# An Antibody Fv Against Molybdopterin-Guanine Dinucleotide Biosynthesis Protein B, Swap by Swap

The target is molybdopterin-guanine dinucleotide biosynthesis protein B from Pseudomonadota, possibly one domain of it.

Target sequence: MNPPVVCFVGPSGSGKTTLLEKVVAILSNQGIKVATLKQTHHPVEWDTPGKDTFRMRRAGAAVTLLATPHATFLAQPAAAPQPLEALLPLLPPADLVLAEGFKSSPFPKLAVLRAAHPWNPGDLIHVVALACDLPPSDAPWRHLDINAPAAVAAWLQERLP

Starting design, VH and VL: VH: EVQLVESGGGLVQPGGSLRLSCAASGFTFSGYPMHWVRQAPGKGLEWVASIIVPSGKTSYADSVKGRFTISADTSKNTAYLQMNSLRAEDTAVYYCAREGENLRTYIYFLYWGQGTLVTVSS VL: DIQMTQSPSSLSASVGDRVTITCRASQSFIYFIAWYQQKPGKAPKLLIYSATDLQSGVPSRFSGSRSGTDFTLTISSLQPEDFATYYCQQAYSTPYTFGQGTKVEIK

Structure prediction before any mutation:
């Protein structure tokens, strides 16, 4: 069975990363296996120049894997940004997938909204709730408190199979 | 209980206009995309239009673009399909549909009305 | 636009038969396929979502599978109430598109 996917969306400064981090911690402490994904449009070099893995990637390796005593790191080159659904097969089995970004995907979205950094989630499809500090008047979505990550975690758990 | 009830179908001449309604109950209308899907007699299903509530952002099938307008009135829990410049090929049963509410069914048409027949004939 | 090519257009089967219906998508994607059942004079009913997941209240004799761009609906042991028309549908992007339908008739 495919794991549920929820995208946390909002502009820089909305607090989505901080909220997501706290929600992951709460769910993980409850024994829920959470996988996370993040989309960035900025170039990122995550490996150290001169290291063996960096050199193999520059030499044109199709895939590089680094195994340490405590973690596995996999790097796959991509010619173009990948849609969320194409990345899901890369994940080990999980109970829930929480993505940061991917606002244009068909997956459900939790819109993160601060009054100090206003934006309108109304043009996005499949917004299922707002996590906000000051609820907008007459907004139709379920409101969750951005400062209460336990309530967000509980709301997500209610919607698991 | 979620219910969708279509109305407004009937016989109309080519070039005419008709307005369909989809009255919703058993849920908060705002926050769910609403859809129209049609089925010509003896034929398959064809998606017609969608509206995102409350933004009002709409999408249309190419076959109806420029002639049909989907809208919603959240105070009445009702979606509408205004059909103008009707053609014989628009003859169909018109269903309204809503997506599911859990994190897995939230893009698929879980709830359907019973449909309303539109016949375009001289 | 994503084309959904469904086959066969009709089939005849007896109660207890295993029935297989195939839908091919014109684009590669992993999820975003639904299967619907429709009986004459009734609205469609969601059976399978996300290619493989069974909707609540749908009997376990129904199953969905995916291989590449081919999606399959299987009825493991056909029952009298399963004689109907079946449609696949992509929910990836507008225009949302349906397969042409498969009418399952009693032999």
């Amino acid at each position: 069975m495919n794991p549920p996917v929820v995208c946390f969306v909002g502009p820089s400064g909305s607090g989505k990363t901080t909220l997501l981090e706290k929600v992951v911690a709460i769910l993980s402490n409850q024994g829920i296996k959470v996988a996370t994904l993040k989309q960035t449009h900025h170039p990122v070099e995550w490996d150290t120049p001169g290291k063996d893995t960096f050199r193999m990637r520059r030499a044109g390796a199709a895939v590089t894997l680094l195994a340490t005593p405590h973690a596995t790191f996999l790097a796959q080159p991509a010619a173009a940004p990948q849609p969320l659904e194409a990345l899901l097969p890369l994940l080990p089995p999980a109970d829930l997938v929480l993505a940061e970004g991917f606002k244009s995907s068909p997956f459900p979205k939790l819109a993160v909204l601060r009054a100090a950094h206003p934006w309108n989630p109304g043009d996005l499809i499949h917004v299922v709730a707002l996590a906000c500090d000051l609820p907008p008047s007459d907004a139709p979505w379920r409101h969750l408190d951005i400062n209460a990550p336990a309530a967000v975690a509980a709301w997500l758990q209610e919607r698991l199979p | 209980e979620v219910q969708l009830v279509e109305s407004g179908g009937g016989l109309v001449q080519p070039g005419g206009s008709l307005r369909l309604s989809c009255a919703a109950s058993g849920f908060t209308f705002s926050g769910y995309p609403m859809h129209w899907v049609r089925q010509a007699p003896g034929k398959g299903l064809e998606w017609v239009a969608s509206i995102i509530v409350p933004s009002g952002k709409t999408s249309y099938a190419d076959s109806v673009k420029g002639r049909f307008t989907i809208s919603a009135d959240t105070s009445k829990n009702t979606a509408y399909l205004q059909m103008n410049s009707l053609r014989a090929e628009d003859t169909a049963v018109y269903y309204c549909a809503r997506e599911g509410e859990n994190l897995r069914t939230y893009i698929y048409f879980l709830y359907w009305g019973q449909g309303t027949l539109v016949t375009v004939s001289s | 636009d994503i084309q959904m090519t469904q086959s066969p257009s009709s089939l005849s089967a007896s109660v207890g038969d295993r029935v297989t219906i195939t839908c091919r998508a014109s684009q590669s994607f992993i999820y975003f396929i639904a299967w619907y059942q429709q009986k004459p004079g009734k609205a469609p009913k969601l059976l399978i979502y996300s290619a493989t997941d069974l909707q609540s209240g749908v009997p376990s004799r129904f199953s969905g599978s995916r291989s590449g761009t081919d999606f399959t609906l299987t009825i493991s042991s056909l029952q009298p109430e399963d004689f109907a028309t079946y449609y696949c549908q992509q929910a990836y992007s507008t225009p949302y598109t349906f397969g042409q339908g498969t009418k399952v008739e009693i032999k």

Structures and effects alike are computed, not measured: each effect comes from comparing how a structure prediction model rates the interface. Residues are numbered sequentially along each chain.

## 1. VH Glu99→Ser / VL Tyr31→Phe

In our computational screen, VH Glu99→Ser / VL Tyr31→Phe is predicted to leave binding about unchanged, so the starting design remains the baseline, meaning the best design so far. In it, Glu99 in CDR-H3 hydrogen-bonds to target His126, while Tyr31 in CDR-L1 lies against target Asn2 and Leu88. The model places neither new side chain reliably. Phenylalanine keeps tyrosine's aromatic ring, which may limit the change at that position, but the pair can't be separated.

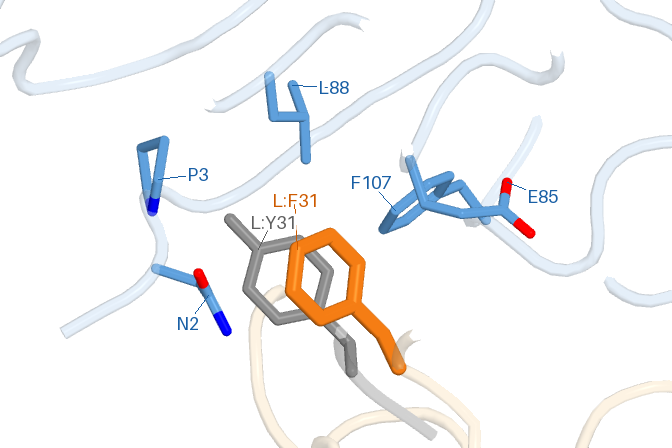
VL Tyr31→Phe near target Asn2, Glu85 and Leu88, with the old side chain in gray, the new one in orange and the target's residues in blue. In every panel, a dashed line is a polar contact in that particular model; the text goes by what most predictions agree on, which may be fewer bonds.

## 2. VH Ile107→Asn

Within the binder, the VH Ile107→Asn change is predicted to increase affinity for the target, and it becomes part of the baseline. Ile107, in CDR-H3, rests on target Pro106 and His126. Asn107 still rests on His126, and its side chain adds hydrogen bonds to His126 and to the backbone of Pro106. VL Tyr92 also gains contact with Pro106. The likely reason is polarity: asparagine can form hydrogen bonds that isoleucine's hydrocarbon side chain can't.

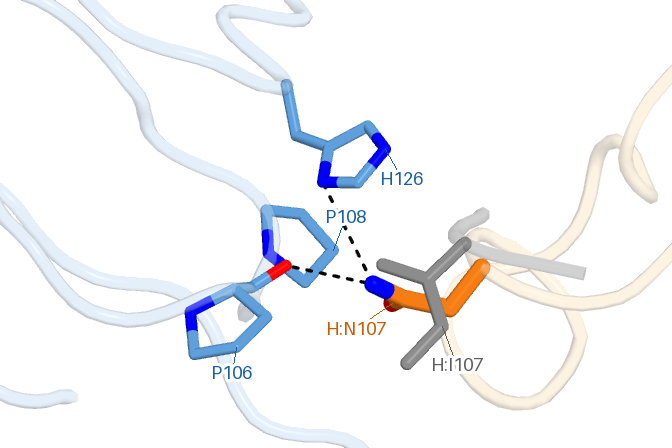
VH Ile107→Asn near target Pro106, Pro108 and His126.

## 3. VL Phe32→Val

Comment attached to VL Phe32→Val: it seems, by prediction, to hurt binding badly, and the baseline stays put. Phe32, in CDR-L1, sits against target Glu85, Pro106 and Phe107. The model can't settle on a pose for the valine version, so its new contacts are unknown. Valine is smaller and has no aromatic ring, so it probably fills this site less well.

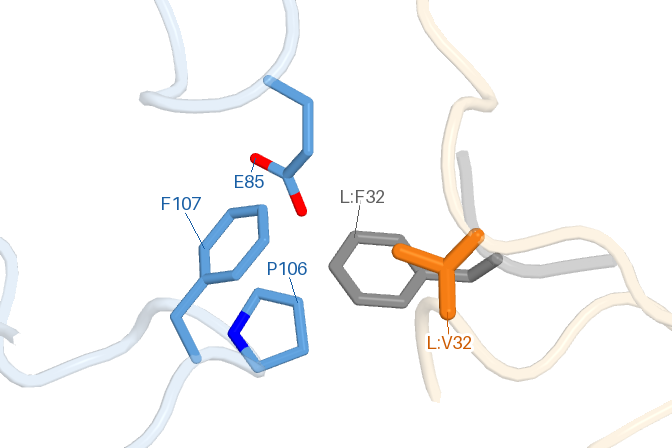
VL Phe32→Val near target Glu85, Pro106 and Phe107.

## 4. VH Tyr106→Phe / VL Phe29→Tyr

Quick pass on VH Tyr106→Phe / VL Phe29→Tyr: the pair is predicted to weaken binding and isn't kept. Tyr106, in CDR-H3, covers target Pro108, His126 and Val128. Phe29, in CDR-L1, only grazes target Glu85. Neither replacement is placed with confidence. At position 106 the ring survives and the hydroxyl goes, so lost polarity may contribute, though the VL swap could share the blame.

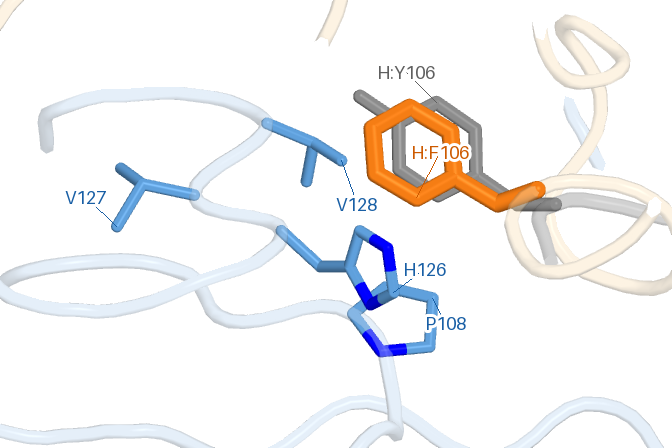
VH Tyr106→Phe near target Pro108, His126, Val127 and Val128.

## 5. VH Lys57→Tyr / VL Ile30→Asn / VL Phe32→Thr

In our computational screen, VH Lys57→Tyr / VL Ile30→Asn / VL Phe32→Thr is predicted to weaken binding severely, so the baseline holds. Lys57, in CDR-H2, has only a light contact with target Asp123, and Ile30, in CDR-L1, is similarly marginal beside Glu85, Ala86 and Pro89. Phe32 has much more to lose: its contacts with Glu85, Pro106 and Phe107. The new poses are unreliable. Threonine's small, non-aromatic side chain is a plausible culprit, given step 3, but the trio doesn't prove it.

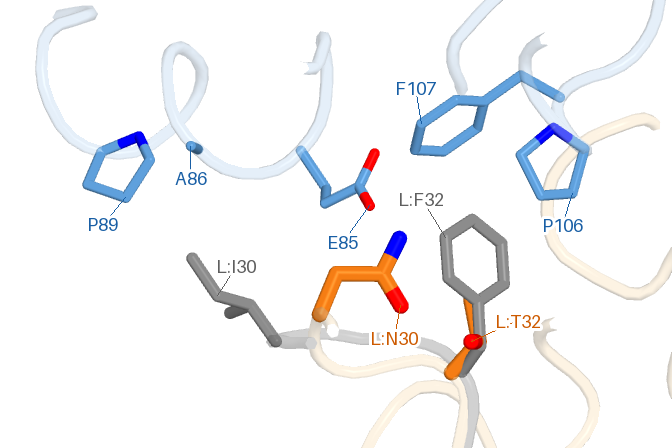
VL Phe32→Thr / Ile30→Asn, laid onto the earlier design's pose, near target Glu85, Pro106 and Phe107.

## 6. VH Tyr106→His / VL Phe32→Thr

Within the binder, the VH Tyr106→His / VL Phe32→Thr change is predicted to decrease affinity for the target by a large margin, and it is dropped. Tyr106 covers target Pro108, His126 and Val128, while Phe32 covers Glu85, Pro106 and Phe107. Neither new side chain has a dependable pose. Both are smaller than what they replace, which may leave the surface less well covered. How much histidine itself costs remains unknown.

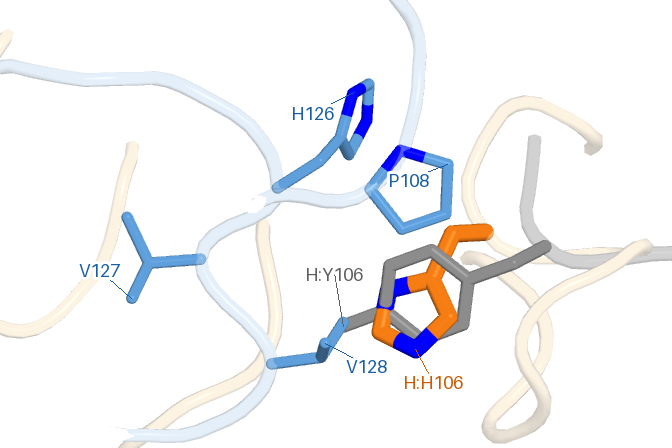
VH Tyr106→His near target Pro108, His126, Val127 and Val128.

## 7. VH Glu99→Asp / VL Ile30→Tyr / VL Tyr31→Leu

Comment attached to VH Glu99→Asp / VL Ile30→Tyr / VL Tyr31→Leu: the trio seems, by prediction, to hurt binding, and the baseline is unchanged. Asp99 keeps the hydrogen bond to target His126 but loses the packing around it. Tyr30 gains firm contact with Glu85, Leu88, Pro89 and Phe107. Leu31 stays on Asn2 but lets go of Leu88, perhaps because it lacks tyrosine's large ring. Elsewhere, VH Ser30 gains Pro140, VH Asn107 loses its hydrogen bond to the Pro106 backbone, and VL Phe32 loses Glu85. No single swap can be blamed.

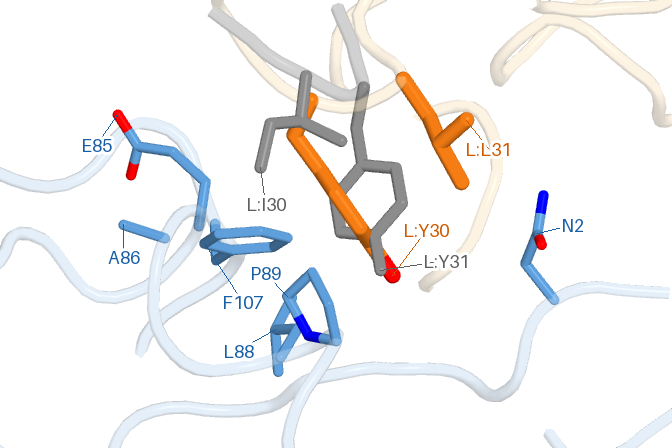
VL Ile30→Tyr / Tyr31→Leu near target Asn2, Glu85, Leu88 and Phe107.

## 8. VH Leu103→Thr

Quick pass on VH Leu103→Thr: predicted to hurt binding severely, so leucine stays. Leu103, in CDR-H3, nestles among target Pro4, Val6, Pro108 and the side chain of Arg159. The threonine version has no trustworthy pose. Threonine is smaller and more polar, probably a poor exchange in a mostly greasy setting.

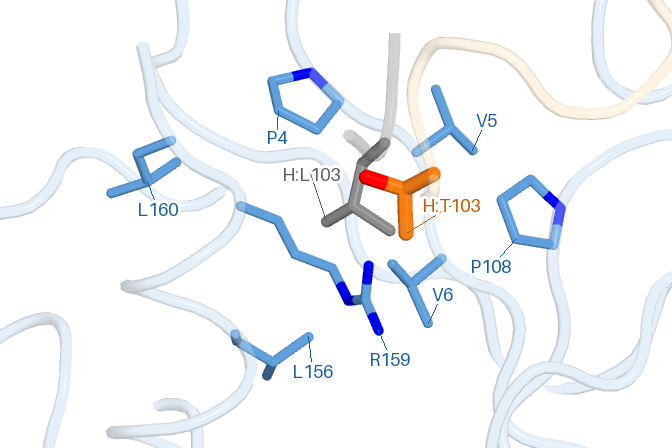
VH Leu103→Thr near target Pro4, Val6, Pro108 and Arg159.

## 9. VH Pro54→Val / VL Ile30→Tyr

In our computational screen, VH Pro54→Val / VL Ile30→Tyr is predicted to strengthen binding greatly, and both swaps join the baseline. In CDR-H2, Val54 keeps proline's contacts with target Pro140 and Trp141 and adds Gly122. In CDR-L1, Tyr30 turns isoleucine's faint contact into solid packing on Glu85, Leu88 and Pro89, plausibly because it is larger and aromatic. VH Thr28 and Ser30 both gain Pro140, and VH Ser55 gains a hydrogen bond to Asp123. In exchange, VH Ile52 loses Ile125 and VL Tyr31 loses Leu88. The credit belongs to the pair.

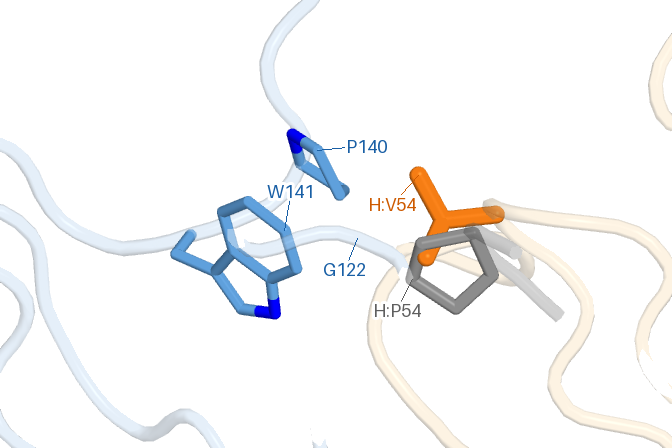
VH Pro54→Val, with the old binder laid onto the new pose, near target Gly122, Pro140 and Trp141.

## 10. VH Asn107→Ile / VL Ala91→Leu

Within the binder, the VH Asn107→Ile / VL Ala91→Leu change is predicted to decrease affinity for the target, so asparagine remains. Ile107 rests on target Pro106 and His126 but gives up the hydrogen bond to His126, as expected of a nonpolar side chain. Position 91, in CDR-L3, has no steady target contact before or after. VH Ile52 regains Ile125, but VH Val54 loses Gly122 and VH Ser55 loses Asp123. The result agrees with step 2, although leucine's share is unresolved.

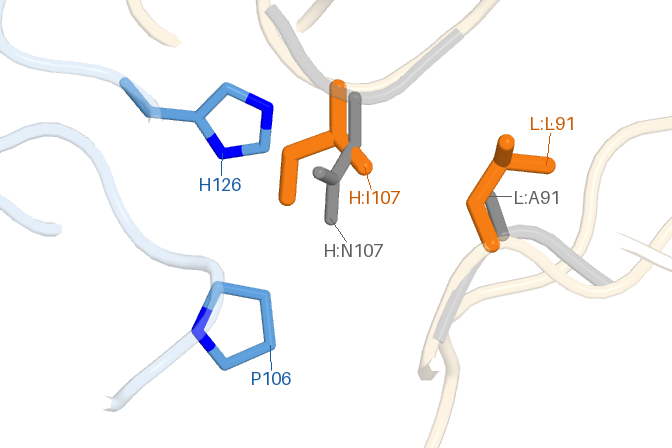
VH Asn107→Ile / VL Ala91→Leu near target Pro106 and His126.

## 11. VH Ser55→Tyr

Comment attached to VH Ser55→Tyr: it seems, by prediction, to hurt binding badly, and the baseline keeps its serine. Ser55, in CDR-H2, hydrogen-bonds through its side chain to target Asp123 and to the backbone of Gly122. Tyr55 has neither bond, leaning instead on Pro121, Gly122 and Trp141. Contacts also vanish nearby and farther off: VH Thr28 with Pro140, VH Val54 with Gly122, and VL Asp53 with Met1. Tyrosine is probably too bulky for a spot that suits a small side chain.

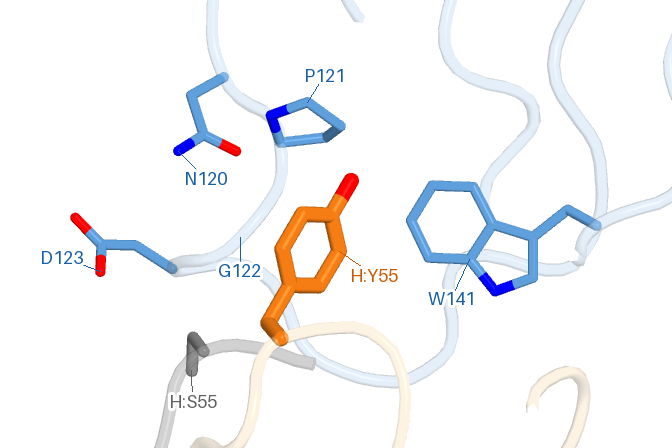
VH Ser55→Tyr near target Pro121, Gly122, Asp123 and Trp141.

## 12. VH Ser30→Gly / VH Gly31→Ala / VH Pro33→Ile

Quick pass on VH Ser30→Gly / VH Gly31→Ala / VH Pro33→Ile: the trio is predicted to help binding, and all three swaps enter the baseline. They sit in CDR-H1. Gly30 nearly gives up Ser30's contact with target Pro140, while Ala31 takes up that same proline. Ile33 reaches Ile125, where Pro33 has no steady contact. Pairing two nonpolar side chains is a reasonable explanation, but the three effects can't be told apart.

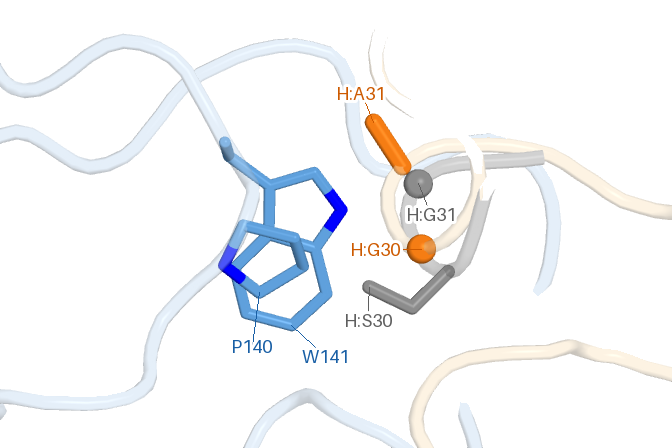
VH Gly31→Ala / Ser30→Gly near target Pro140 and Trp141.

## 13. VH Tyr106→Asp / VL Asp53→Tyr

In our computational screen, VH Tyr106→Asp / VL Asp53→Tyr is predicted to weaken binding severely, and the baseline stands. Tyr106 rests on target His126 and Val128, and its side chain hydrogen-bonds to the Val127 backbone. Asp106 touches Pro108 instead, with its own backbone bonding to His126. In CDR-L2, Tyr53 keeps a hydrogen bond to the Asn2 backbone but loses Asp53's bond to the Asn2 side chain and its contact with Met1. VH Leu103 also loses Val128. A short, charged aspartate is probably a poor stand-in for tyrosine beside a valine, though both swaps may contribute.

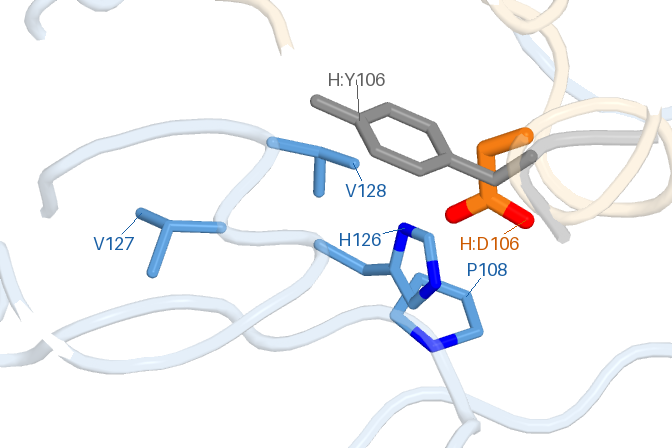
VH Tyr106→Asp near target Pro108, His126, Val127 and Val128.

## 14. VH Ile52→Val / VH Arg104→Tyr

Within the binder, the VH Ile52→Val / VH Arg104→Tyr change is predicted to decrease affinity for the target, so neither swap is adopted. In CDR-H2, Ile52 packs against target Asp123, whereas Val52, being smaller, makes only faint contact with Gly122, Leu124 and Ile125. In CDR-H3, Tyr104 keeps arginine's contacts with Met1, Pro4 and Pro161, and even adds a hydrogen bond to the Arg159 backbone. Meanwhile VH Ser55 loses its bond to Asp123, and VH Leu103 and Tyr106 both lose Val128. Which swap costs more is unclear.

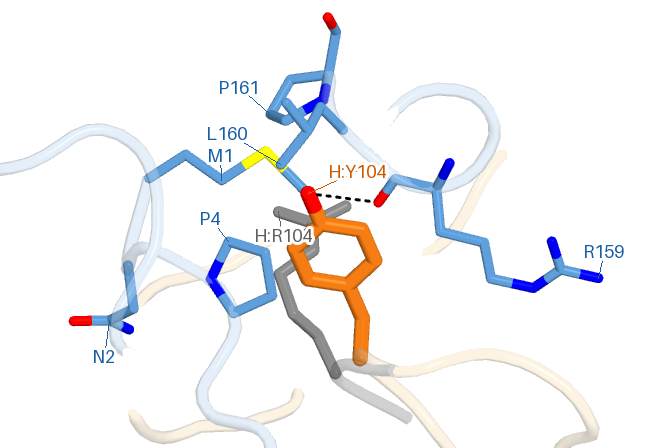
VH Arg104→Tyr near target Met1, Pro4, Arg159 and Pro161.

## 15. VH Asn107→Asp

Comment attached to VH Asn107→Asp: it seems, by prediction, to hurt binding, and asparagine stays in the baseline. Asp107 keeps its packing and hydrogen bond with target His126 but loses the bond to the Pro106 backbone. VH Leu103 loses Val128, VH Arg104 loses Met1, and VL Thr52 loses a hydrogen bond to Asn2. The two side chains are nearly the same size, so the likely issue is the exchange of a neutral amide for a negative charge.

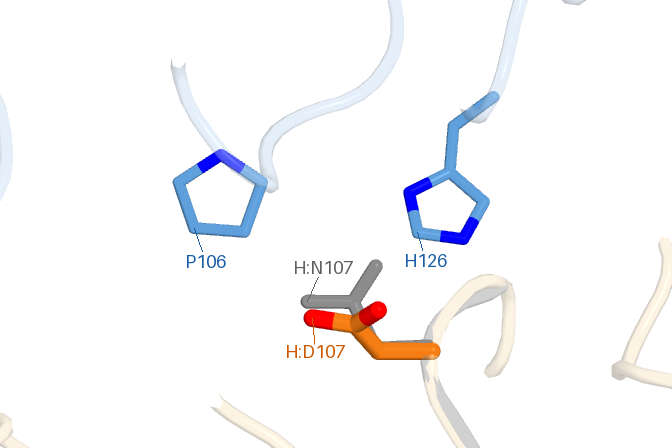
VH Asn107→Asp near target Pro106 and His126.

## 16. VH Tyr106→Arg / VL Phe29→Ile

Quick pass on VH Tyr106→Arg / VL Phe29→Ile: the pair is predicted to help binding, and both swaps are carried forward. Arg106 still covers target His126 and Val128, and its backbone hydrogen-bonds to His126, but tyrosine's bond to the Val127 backbone is gone. Position 29 has no steady contact either way. VL Tyr30 trades Leu88 and Pro89 for Ala86, and VL Thr52 loses its bond to Asn2. Arginine is long enough to keep packing while staying polar, but the contacts alone don't explain the gain.

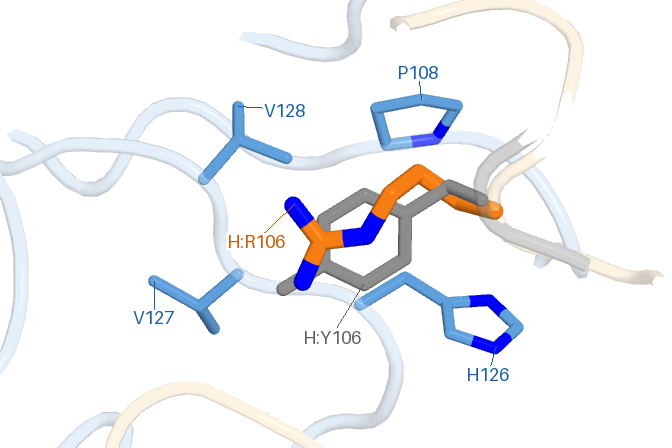
VH Tyr106→Arg near target Pro108, His126, Val127 and Val128.

## The overall best

The design from step 16 is the overall best, predicted to bind far better than the start. It carries VH Ser30→Gly / Gly31→Ala / Pro33→Ile / Pro54→Val / Tyr106→Arg / Ile107→Asn and VL Phe29→Ile / Ile30→Tyr.

Final design, VH and VL: VH: EVQLVESGGGLVQPGGSLRLSCAASGFTFGAYIMHWVRQAPGKGLEWVASIIVVSGKTSYADSVKGRFTISADTSKNTAYLQMNSLRAEDTAVYYCAREGENLRTRNYFLYWGQGTLVTVSS VL: DIQMTQSPSSLSASVGDRVTITCRASQSIYYFIAWYQQKPGKAPKLLIYSATDLQSGVPSRFSGSRSGTDFTLTISSLQPEDFATYYCQQAYSTPYTFGQGTKVEIK

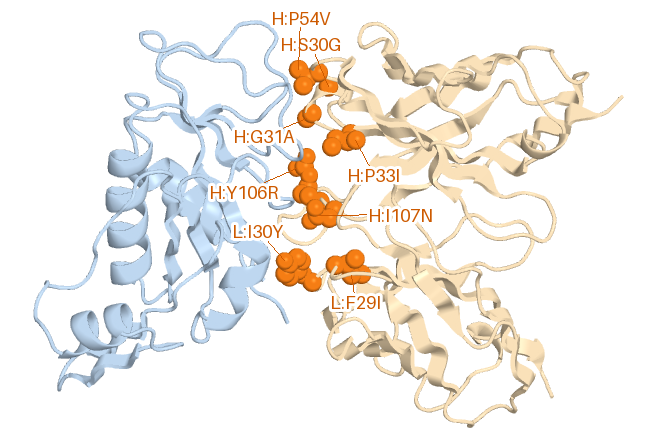
The whole final complex, with the target in pale blue, the binder in pale orange and the side chains that differ from the start as orange spheres.

## What this target wants from a binder

The clearest lessons come from swaps tried alone. The predictions favor an aromatic Phe32 in VL against target Glu85, Pro106 and Phe107, and a greasy Leu103 in VH among Pro4, Val6, Pro108 and Arg159. They favor a small, polar Ser55 in VH at Gly122 and Asp123, and a neutral, hydrogen-bonding Asn107 in VH at Pro106 and His126. Avoid shrinking the first two, enlarging Ser55, or giving position 107 a negative charge.

Other preferences rest on combined swaps and deserve more caution. VH Val54 and VL Tyr30 do very well together, yet Tyr30 also appears in a losing trio. The CDR-H1 trio favors nonpolar contact with Pro140 and Ile125. At VH 106, arginine does better than tyrosine, while phenylalanine, histidine and aspartate all appear in losing pairs. Keeping VH Ile52, VH Arg104 and VL Asp53 is the safer choice, since their replacements were tested only in losing pairs. VH Glu99 is less clear: serine there, paired with VL Tyr31→Phe, changes little.